Side-chain preferences of a minibinder against the toxin CcdB

The target is the toxin CcdB from Mesorhizobium. The site considered here is a patch of strands and loops in which nonpolar side chains and exposed backbone are bordered by charged residues. A 91-residue minibinder meets it with its second and third helices.

Target sequence: MARYDVFAGRVEGSYLLDVQSDLLDDFKTRVVIPLLPITMTPPPMRKLHPILEINGRKLIMATHLIATVPAKELGESRLNITRHHDDIVAALDMLFQGF

Starting binder sequence: SKEEEKKAARKELEKLFDKMEKKIDKFKFKDKELKKIAKAQLSAQKKLNFKMFEHLKENGGDNFPKYAKTYLLMVEERLDFQFLAIKELNS

In silico complex, binder last:
């Protein structure tokens, strides 16, 4: 299980993005953020809700719904989106620091 | 009416947070610091999600009922995850 792994979410069509540092891989919990299809939510708030293109689909990162979850609640990793690092970090900065 | 739908959805959001507050209050924590952190995180999440709900009301238009349904499901999922994590960390 690695940072920026993507798992299936509980809501149909949604996913969970693992944003936890690899230095914490031994923890029994992971920090995750939902990814939602752009058709399921109103237009995003800039920077806080980046639109990420993943396998030809546009997904909104619902950063305000950040959660800690037991690692055993996550299934198999579907893919890894390390290429979106800059957008993900900017969203986390917006959540925690407001800029 | 559209206003009644917005009020009903807001009431459902309140119920989700009220339910979680009660679950945390009733849960027997082994660690007082974990309880303190859980309550602080829930309080911050409540404030943030009510602000996001206002954004949803202002920007949902005719799609507000559909967007609100999805939003409430996602908040419920987030709260369920928090409680599962509390149980894991308390064990």
């Amino acid at each position: 299980m690695a940072r920026y792994d993507v798992f299936a979410g509980r809501v149909e069509g949604s996913y969970l993005l693992d944003v936890q540092s690899d230095l914490l891989d031994d923890f029994k919990t992971r920090v995750v953020i939902p990814l939602l299809p752009i058709t399921m939510t109103p237009p995003p708030m800039r920077k806080l809700h980046p639109i990420l293109e993943i396998n030809g689909r546009k997904l909104i990162m619902a950063t305000h719904l950040i959660a800690t979850v037991p690692a055993k609640e996550l299934g198999e990793s579907r893919l890894n989106i390390t290429r979106h690092h800059d957008d993900i970090v900017a969203a986390l900065d917006m959540l925690f620091q407001g800029f | 009416s559209k206003e009644e739908e917005k009020k009903a959805a807001r009431k459902e959001l309140e119920k989700l947070f009220d339910k979680m507050e009660k679950k945390i209050d009733k849960f027997k924590f082994k660690d007082k610091e974990l309880k303190k952190i859980a309550k602080a995180q829930l309080s911050a999440q409540k404030k943030l999600n009510f602000k996001m709900f206002e954004h949803l009301k202002e920007n949902g238009g005719d799609n507000f009922p559909k967007y609100a349904k999805t939003y409430l499901l996602m908040v419920e999922e987030r709260l369920d995850f928090q409680f599962l994590a509390i149980k894991e960390l308390n064990s």

All structures here, and every gain, loss or tie, are computed estimates rather than measurements. Each round mutates the best binder so far, called the incumbent, which is replaced only by a variant that improves on it.

Once L73→Y is introduced in round 1, binding is expected to fall sharply relative to the starting design. The binder's L73 only grazes the target's V11, and the tyrosine variant cannot be placed on the target with confidence. The old contact is too slight to explain the loss.

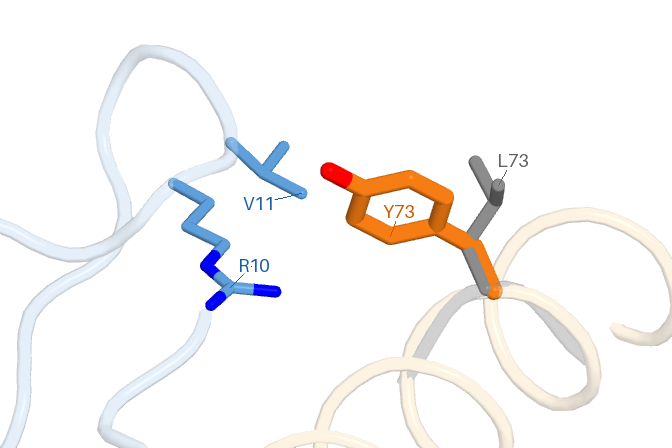
L73→Y beside the target's R10 and V11, with the old side chain in gray, the new one in orange and target residues in blue. Dashes in these pictures mark polar contacts in a single prediction; only those that persist from model to model count as bonds in the text.

In round 2, Q45→N + L73→E + E88→R greatly reduces predicted affinity, and no reliable complex emerges. Binder positions 45 and 73 have only marginal contacts beforehand, whereas E88 forms a salt bridge with the target's K72 and lies against its K28 and P70. Arginine could be repelled there, but the three effects cannot be separated.

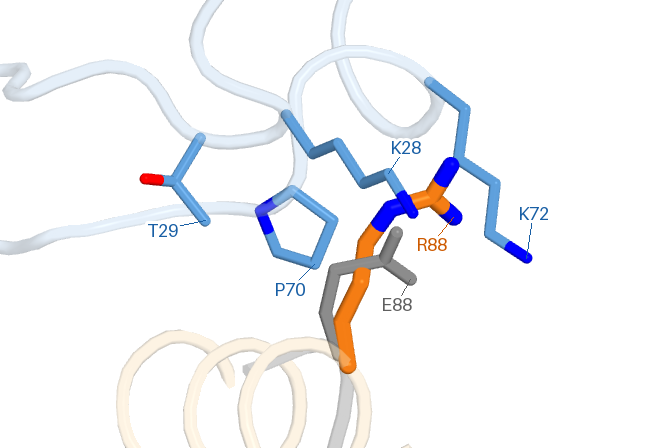
E88→R with the target's K28, T29, P70 and K72.

Round 3, Y67→F, is predicted to be affinity-enhancing. Both rings rest on the target's M40, T41 and P42, so the contacts do not explain the gain, although this largely nonpolar surface may suit a ring without a hydroxyl. The variant becomes the incumbent.

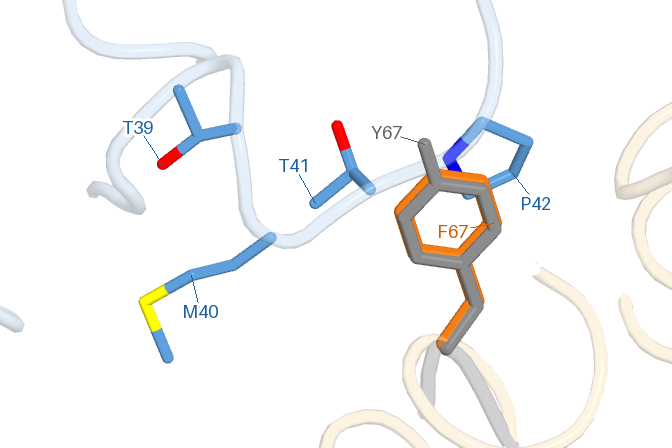
Y67→F with the target's T39, M40, T41 and P42.

With M52→Y in round 4, modelled binding gets better. Methionine touches the target's M45 and H64, and tyrosine keeps both while reaching H49. A broad aromatic ring probably covers this histidine-lined surface more fully. Y52 is carried forward.

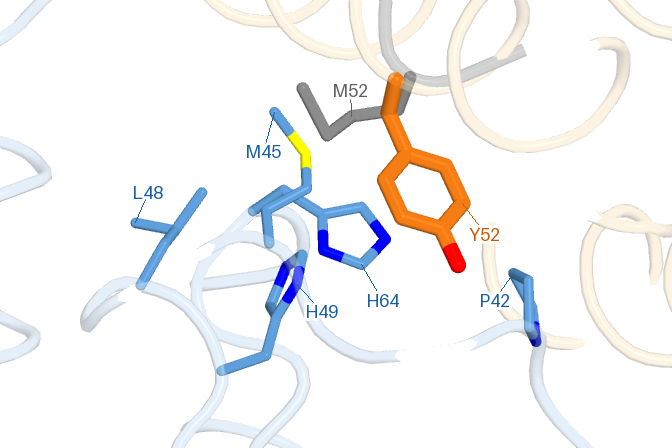
M52→Y with the target's M45, H49 and H64.

Under F81→Y in round 5, binding is expected to stay level with the incumbent. Tyrosine preserves the ring's contacts with the target's R10, L16 and V69, gives up A67, and adds a hydrogen bond to R10. The exchange appears to be even, and F81 stays.

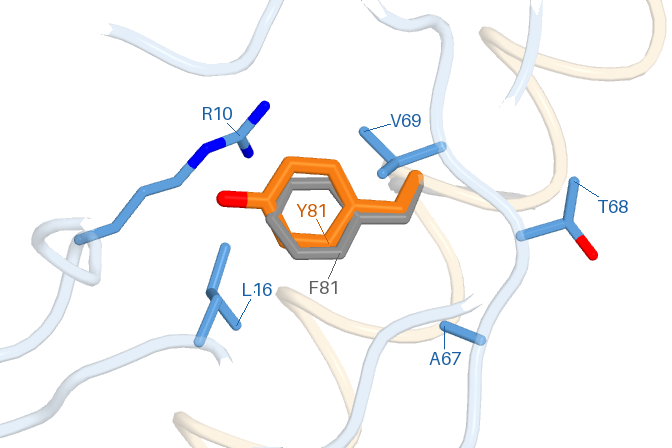
F81→Y with the target's R10, L16, A67 and V69.

In round 6, F81→R + E88→L + L89→N lowers computed affinity substantially. R81 forms a salt bridge with the target's E73, but leaves L16 and A67 and brings positive charge close to R10. The binder's L88 cannot pair with the target's K72, and N89 retains little of leucine's contact with T29. Any of these could contribute.

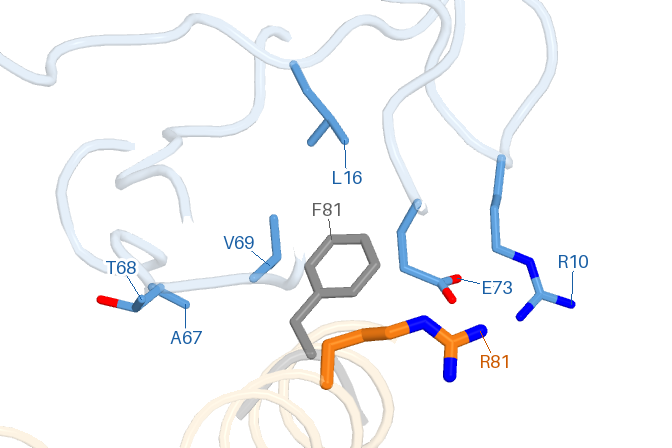
F81→R with the target's R10, L16, V69 and E73.

Round 7, F81→K, is strongly affinity-reducing in the prediction. Lysine also pairs with the target's E73 and keeps V69, but loses R10, L16 and A67, while binder hydrogen bonds to the backbone of the target's R10, T39 and I66 disappear. This single mutation suggests that a salt bridge is a poor substitute for the ring.

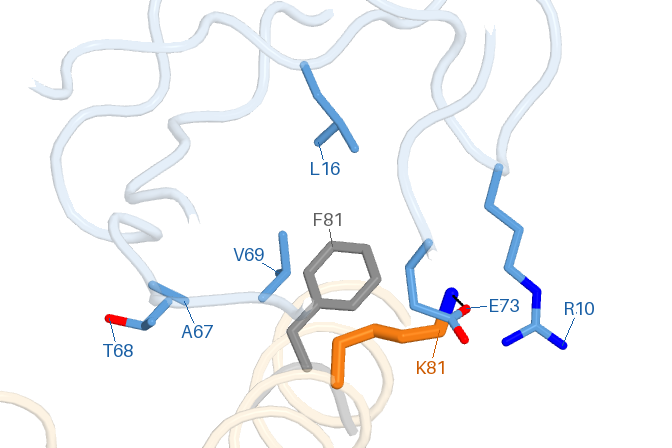
F81→K with the target's R10, L16, V69 and E73.

For Y52→S in round 8, predicted binding gets much worse. Tyrosine spans the target's M45, H49 and H64, whereas serine scarcely reaches H64, and contacts along the binder's third helix are lost too. Position 52 evidently needs enough bulk to reach the target.

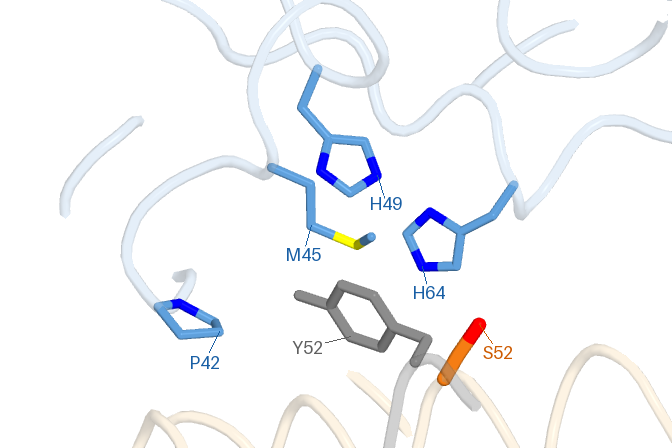
Y52→S with the target's M45, H49 and H64.

With R78→M + F81→Y + Q82→D in round 9, binding is expected to increase. R78 touches the target's L65 and hydrogen bonds to the backbone of I66, while M78 settles among the nonpolar L16, P34 and A67. Y81 again bonds to the target's R10. Where Q82 only brushes the target's T68, D82 contacts A67 and hydrogen bonds to the T68 backbone through both side chain and main chain. The binder's Q45 now bonds to the I66 backbone. Since F81→Y alone is neutral, the gain plausibly involves the other two mutations, though neither is isolated. All three enter the incumbent.

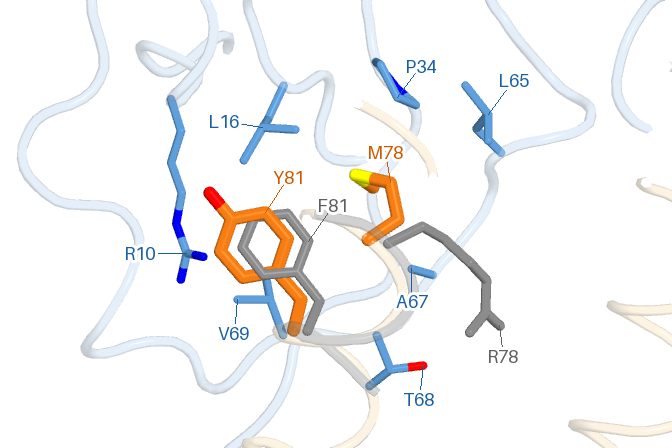
F81→Y and R78→M with the target's R10, L16, P34, A67 and V69.

In round 10, A85→N markedly reduces modelled affinity. Alanine sits against the target's T68 and V69, and asparagine adds T29, P70 and a hydrogen bond to T68. However, the binder's Y81 loses its bond to R10. The larger residue may crowd a close approach of the helix, so added contact need not mean a better fit.

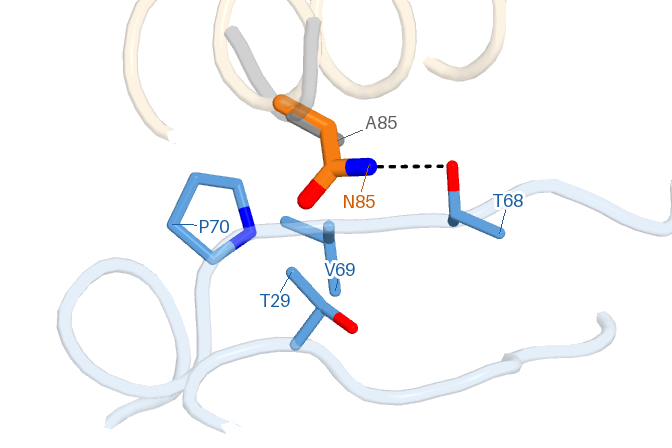
A85→N with the target's T29, T68, V69 and P70.

Round 11, Q45→H, is computed to be affinity-neutral. Histidine rests against the target's I66 in place of glutamine's hydrogen bond to its backbone, so that bond seems replaceable. Q45 is retained.

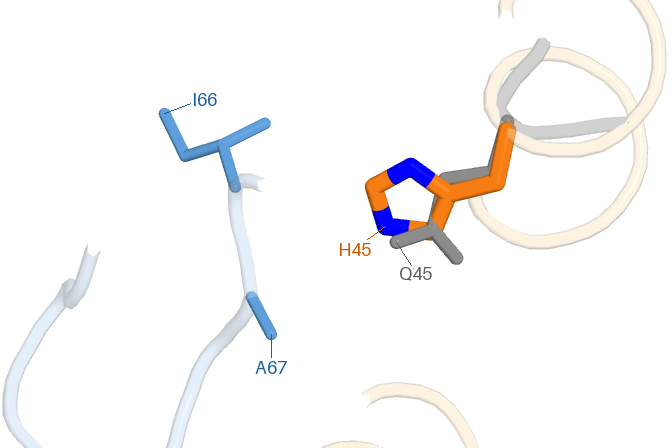
Q45→H with the target's I66 and A67.

Given Y52→K + L84→S + E88→M in round 12, predicted binding gets far worse. K52 still reaches the target's H49 and H64, but without a ring. S84 keeps the target's P70 and trades nonpolar contact with E73 for a hydrogen bond, and M88 gains T29 but forfeits the K72 salt bridge. The binder's H55 also loses its bond to the backbone of the target's P43. No single cause can be assigned.

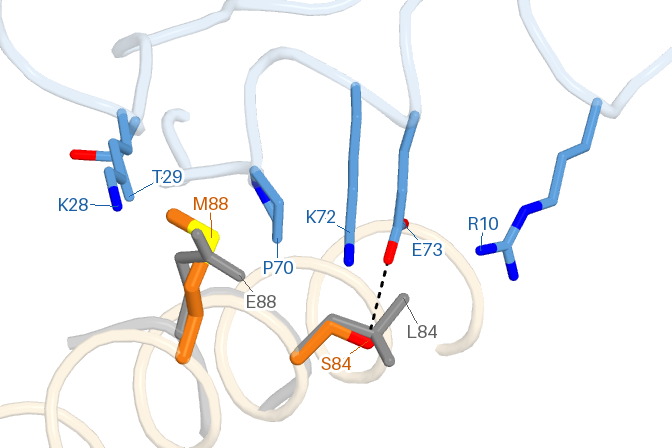
E88→M and L84→S with the target's T29, P70, K72 and E73.

After E77→L in round 13, binding is expected to match the incumbent's. Leucine still lies along the target's R10, although glutamate's hydrogen bond to that backbone is gone, as is the salt bridge from the binder's D80. These polar links appear dispensable, or are offset by new contact between the binder's L73 and the target's V11. E77 remains.

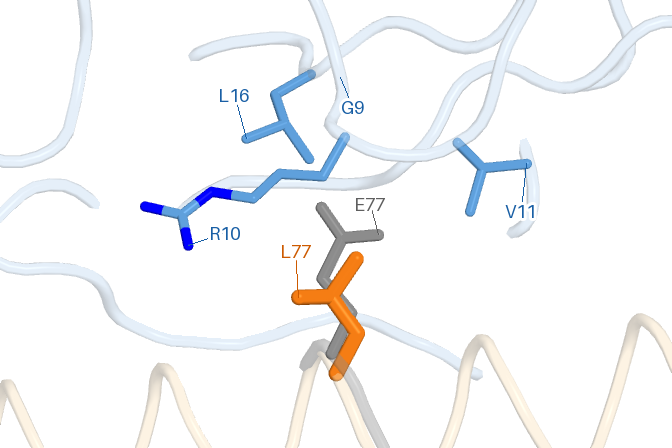
E77→L with the target's G9, R10 and V11.

In round 14, F67→P + M78→R + Y81→F severely reduces predicted affinity and leaves the binder's placement uncertain. R78 and F81 are both tolerated in earlier incumbents, which casts suspicion on proline. It removes the ring from the target's M40, T41 and P42 and may distort the helix, but it is not tested alone.

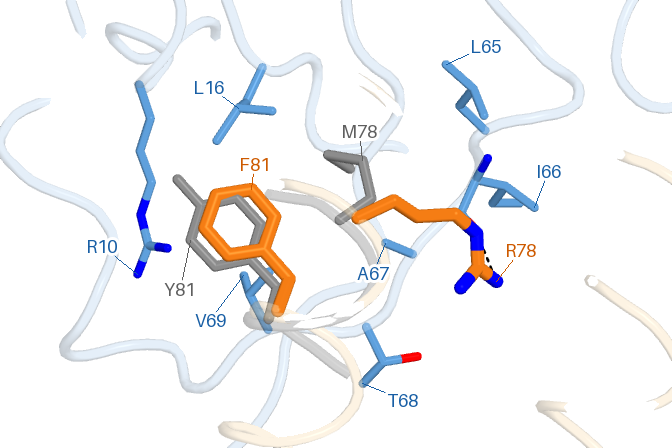
Y81→F and M78→R with the target's R10, L16, I66 and A67.

Round 15, F67→W + D80→N + A85→G, is predicted to be affinity-reducing. Tryptophan keeps phenylalanine's contacts and adds the target's P43 and a hydrogen bond to the T39 backbone. N80 loses the salt bridge to the target's R10, and G85 gives up alanine's firm contact with T68 and V69. Glycine may also weaken the helix, so tryptophan's own effect is unresolved.

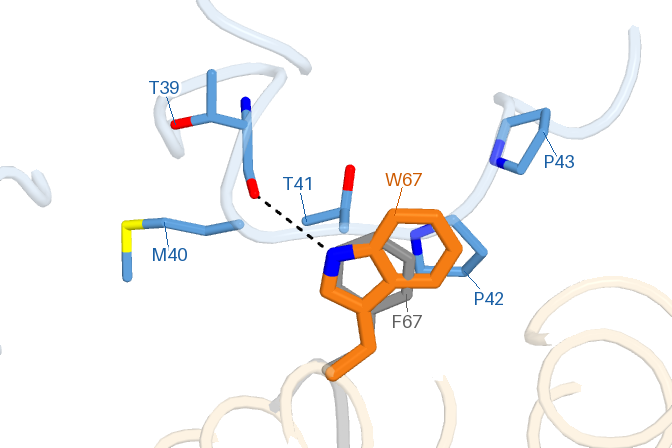
F67→W with the target's T39, M40, T41, P42 and P43.

As for Q45→R in round 16, modelled binding stays where it was. Arginine makes the same kind of hydrogen bond to the backbone of the target's I66 as glutamine, and its charge finds no new partner. The incumbent stands.

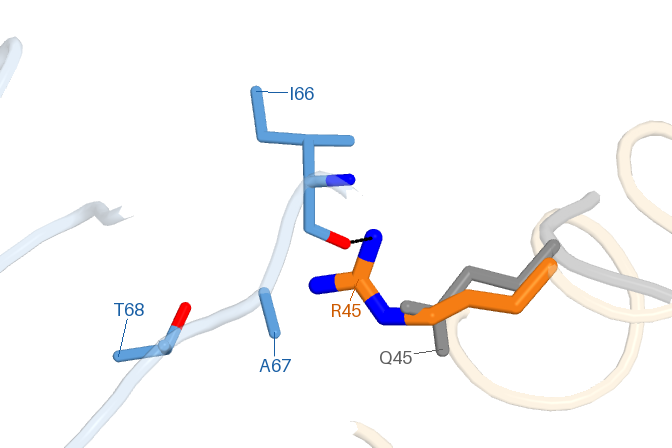
Q45→R with the target's I66, A67 and T68.

With Y71→I + Y81→E + D82→N in round 17, binding is expected to decrease. I71 loses tyrosine's faint contact with the target's H64 and L65. E81 forms a salt bridge with the target's R10, but abandons L16 and approaches the like-charged E73. N82 keeps a hydrogen bond to the T68 backbone but loses the main-chain pairing and A67. The result is consistent with a preference for a ring at 81, without isolating it.

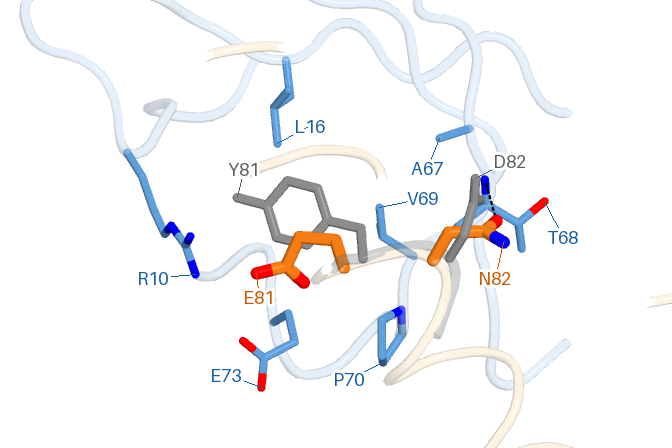
Y81→E and D82→N with the target's R10, L16, T68 and E73.

In round 18, L48→G + M78→L + L84→V greatly lowers computed affinity, with no dependable bound arrangement. Glycine removes the binder side chain that touches the target's H64 and L95. Leucine changes the shape that fits L16, P34 and A67, and valine shortens the reach toward P70 and E73. Lost nonpolar contact is a plausible cause, but its source is unresolved.

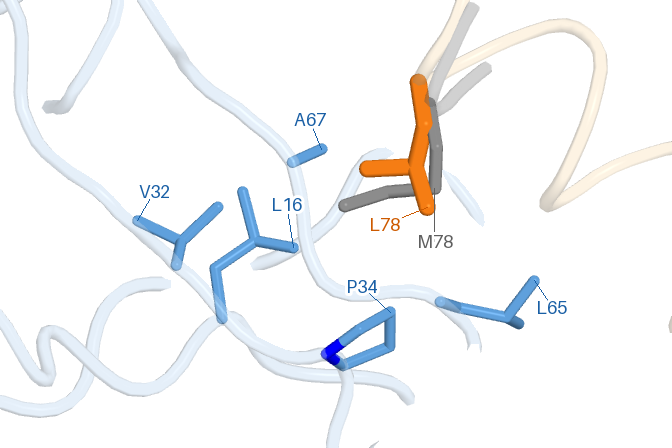
M78→L with the target's L16, P34 and A67.

Round 19, E88→A, is affinity-neutral in the prediction and is not adopted. Alanine keeps the target's P70 while losing K28 and the salt bridge to K72. That bridge therefore seems to contribute little, which weakens it as an explanation for rounds 6 and 12.

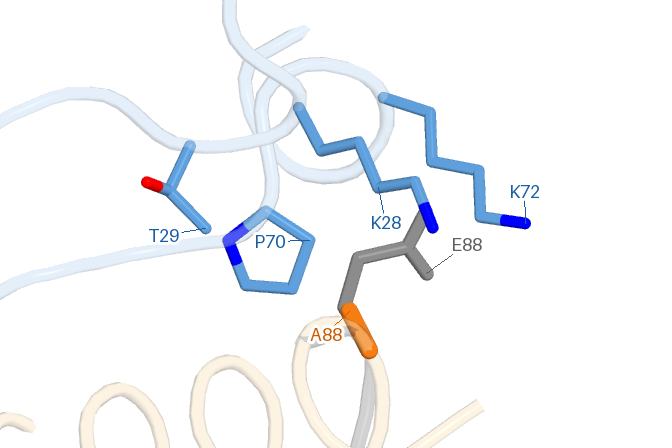
E88→A with the target's K28, P70 and K72.

The best design overall is the incumbent from round 9, carrying M52→Y + Y67→F + R78→M + F81→Y + Q82→D. It is predicted to bind far better than the starting design, with a confidently modelled interface.

Final binder sequence: SKEEEKKAARKELEKLFDKMEKKIDKFKFKDKELKKIAKAQLSAQKKLNFKYFEHLKENGGDNFPKFAKTYLLMVEEMLDYDFLAIKELNS

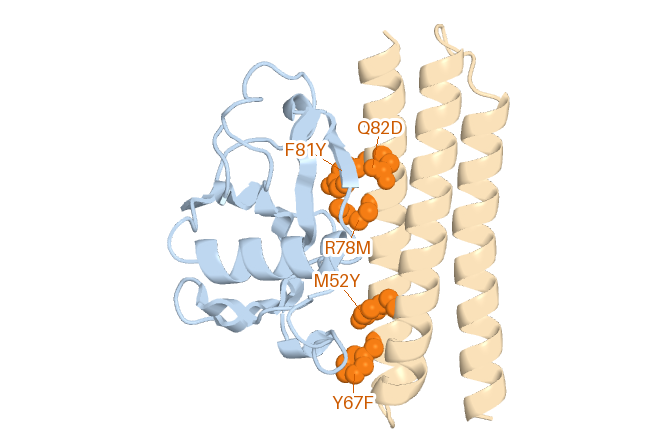
The final complex, with the target in pale blue, the binder in pale orange and the side chains that differ from the start as orange spheres.

The predictions favor a binder that covers this site with aromatic and nonpolar side chains. The clearest preferences are tyrosine at binder position 52 against the target's H49 and H64, phenylalanine at 67 over M40 to P42, and either ring at 81 against R10, L16 and V69. Methionine at 78, facing the target's L16, P34 and A67, and aspartate at 82, bonded to the T68 backbone, are favored as part of a joint change. Alanine suits the close approach at 85. Binder positions 45, 77 and 88 accept some substitutions, and their polar bonds appear replaceable.

The predictions disfavor charge in place of the ring at 81, serine at 52, asparagine at 85 and tyrosine at 73. More tentatively, because the evidence comes from combined mutations, they discourage proline or glycine in the contacting helices and shortening of the binder's L48 and L84. A new hydrogen bond or salt bridge is not expected to make up for a lost nonpolar fit.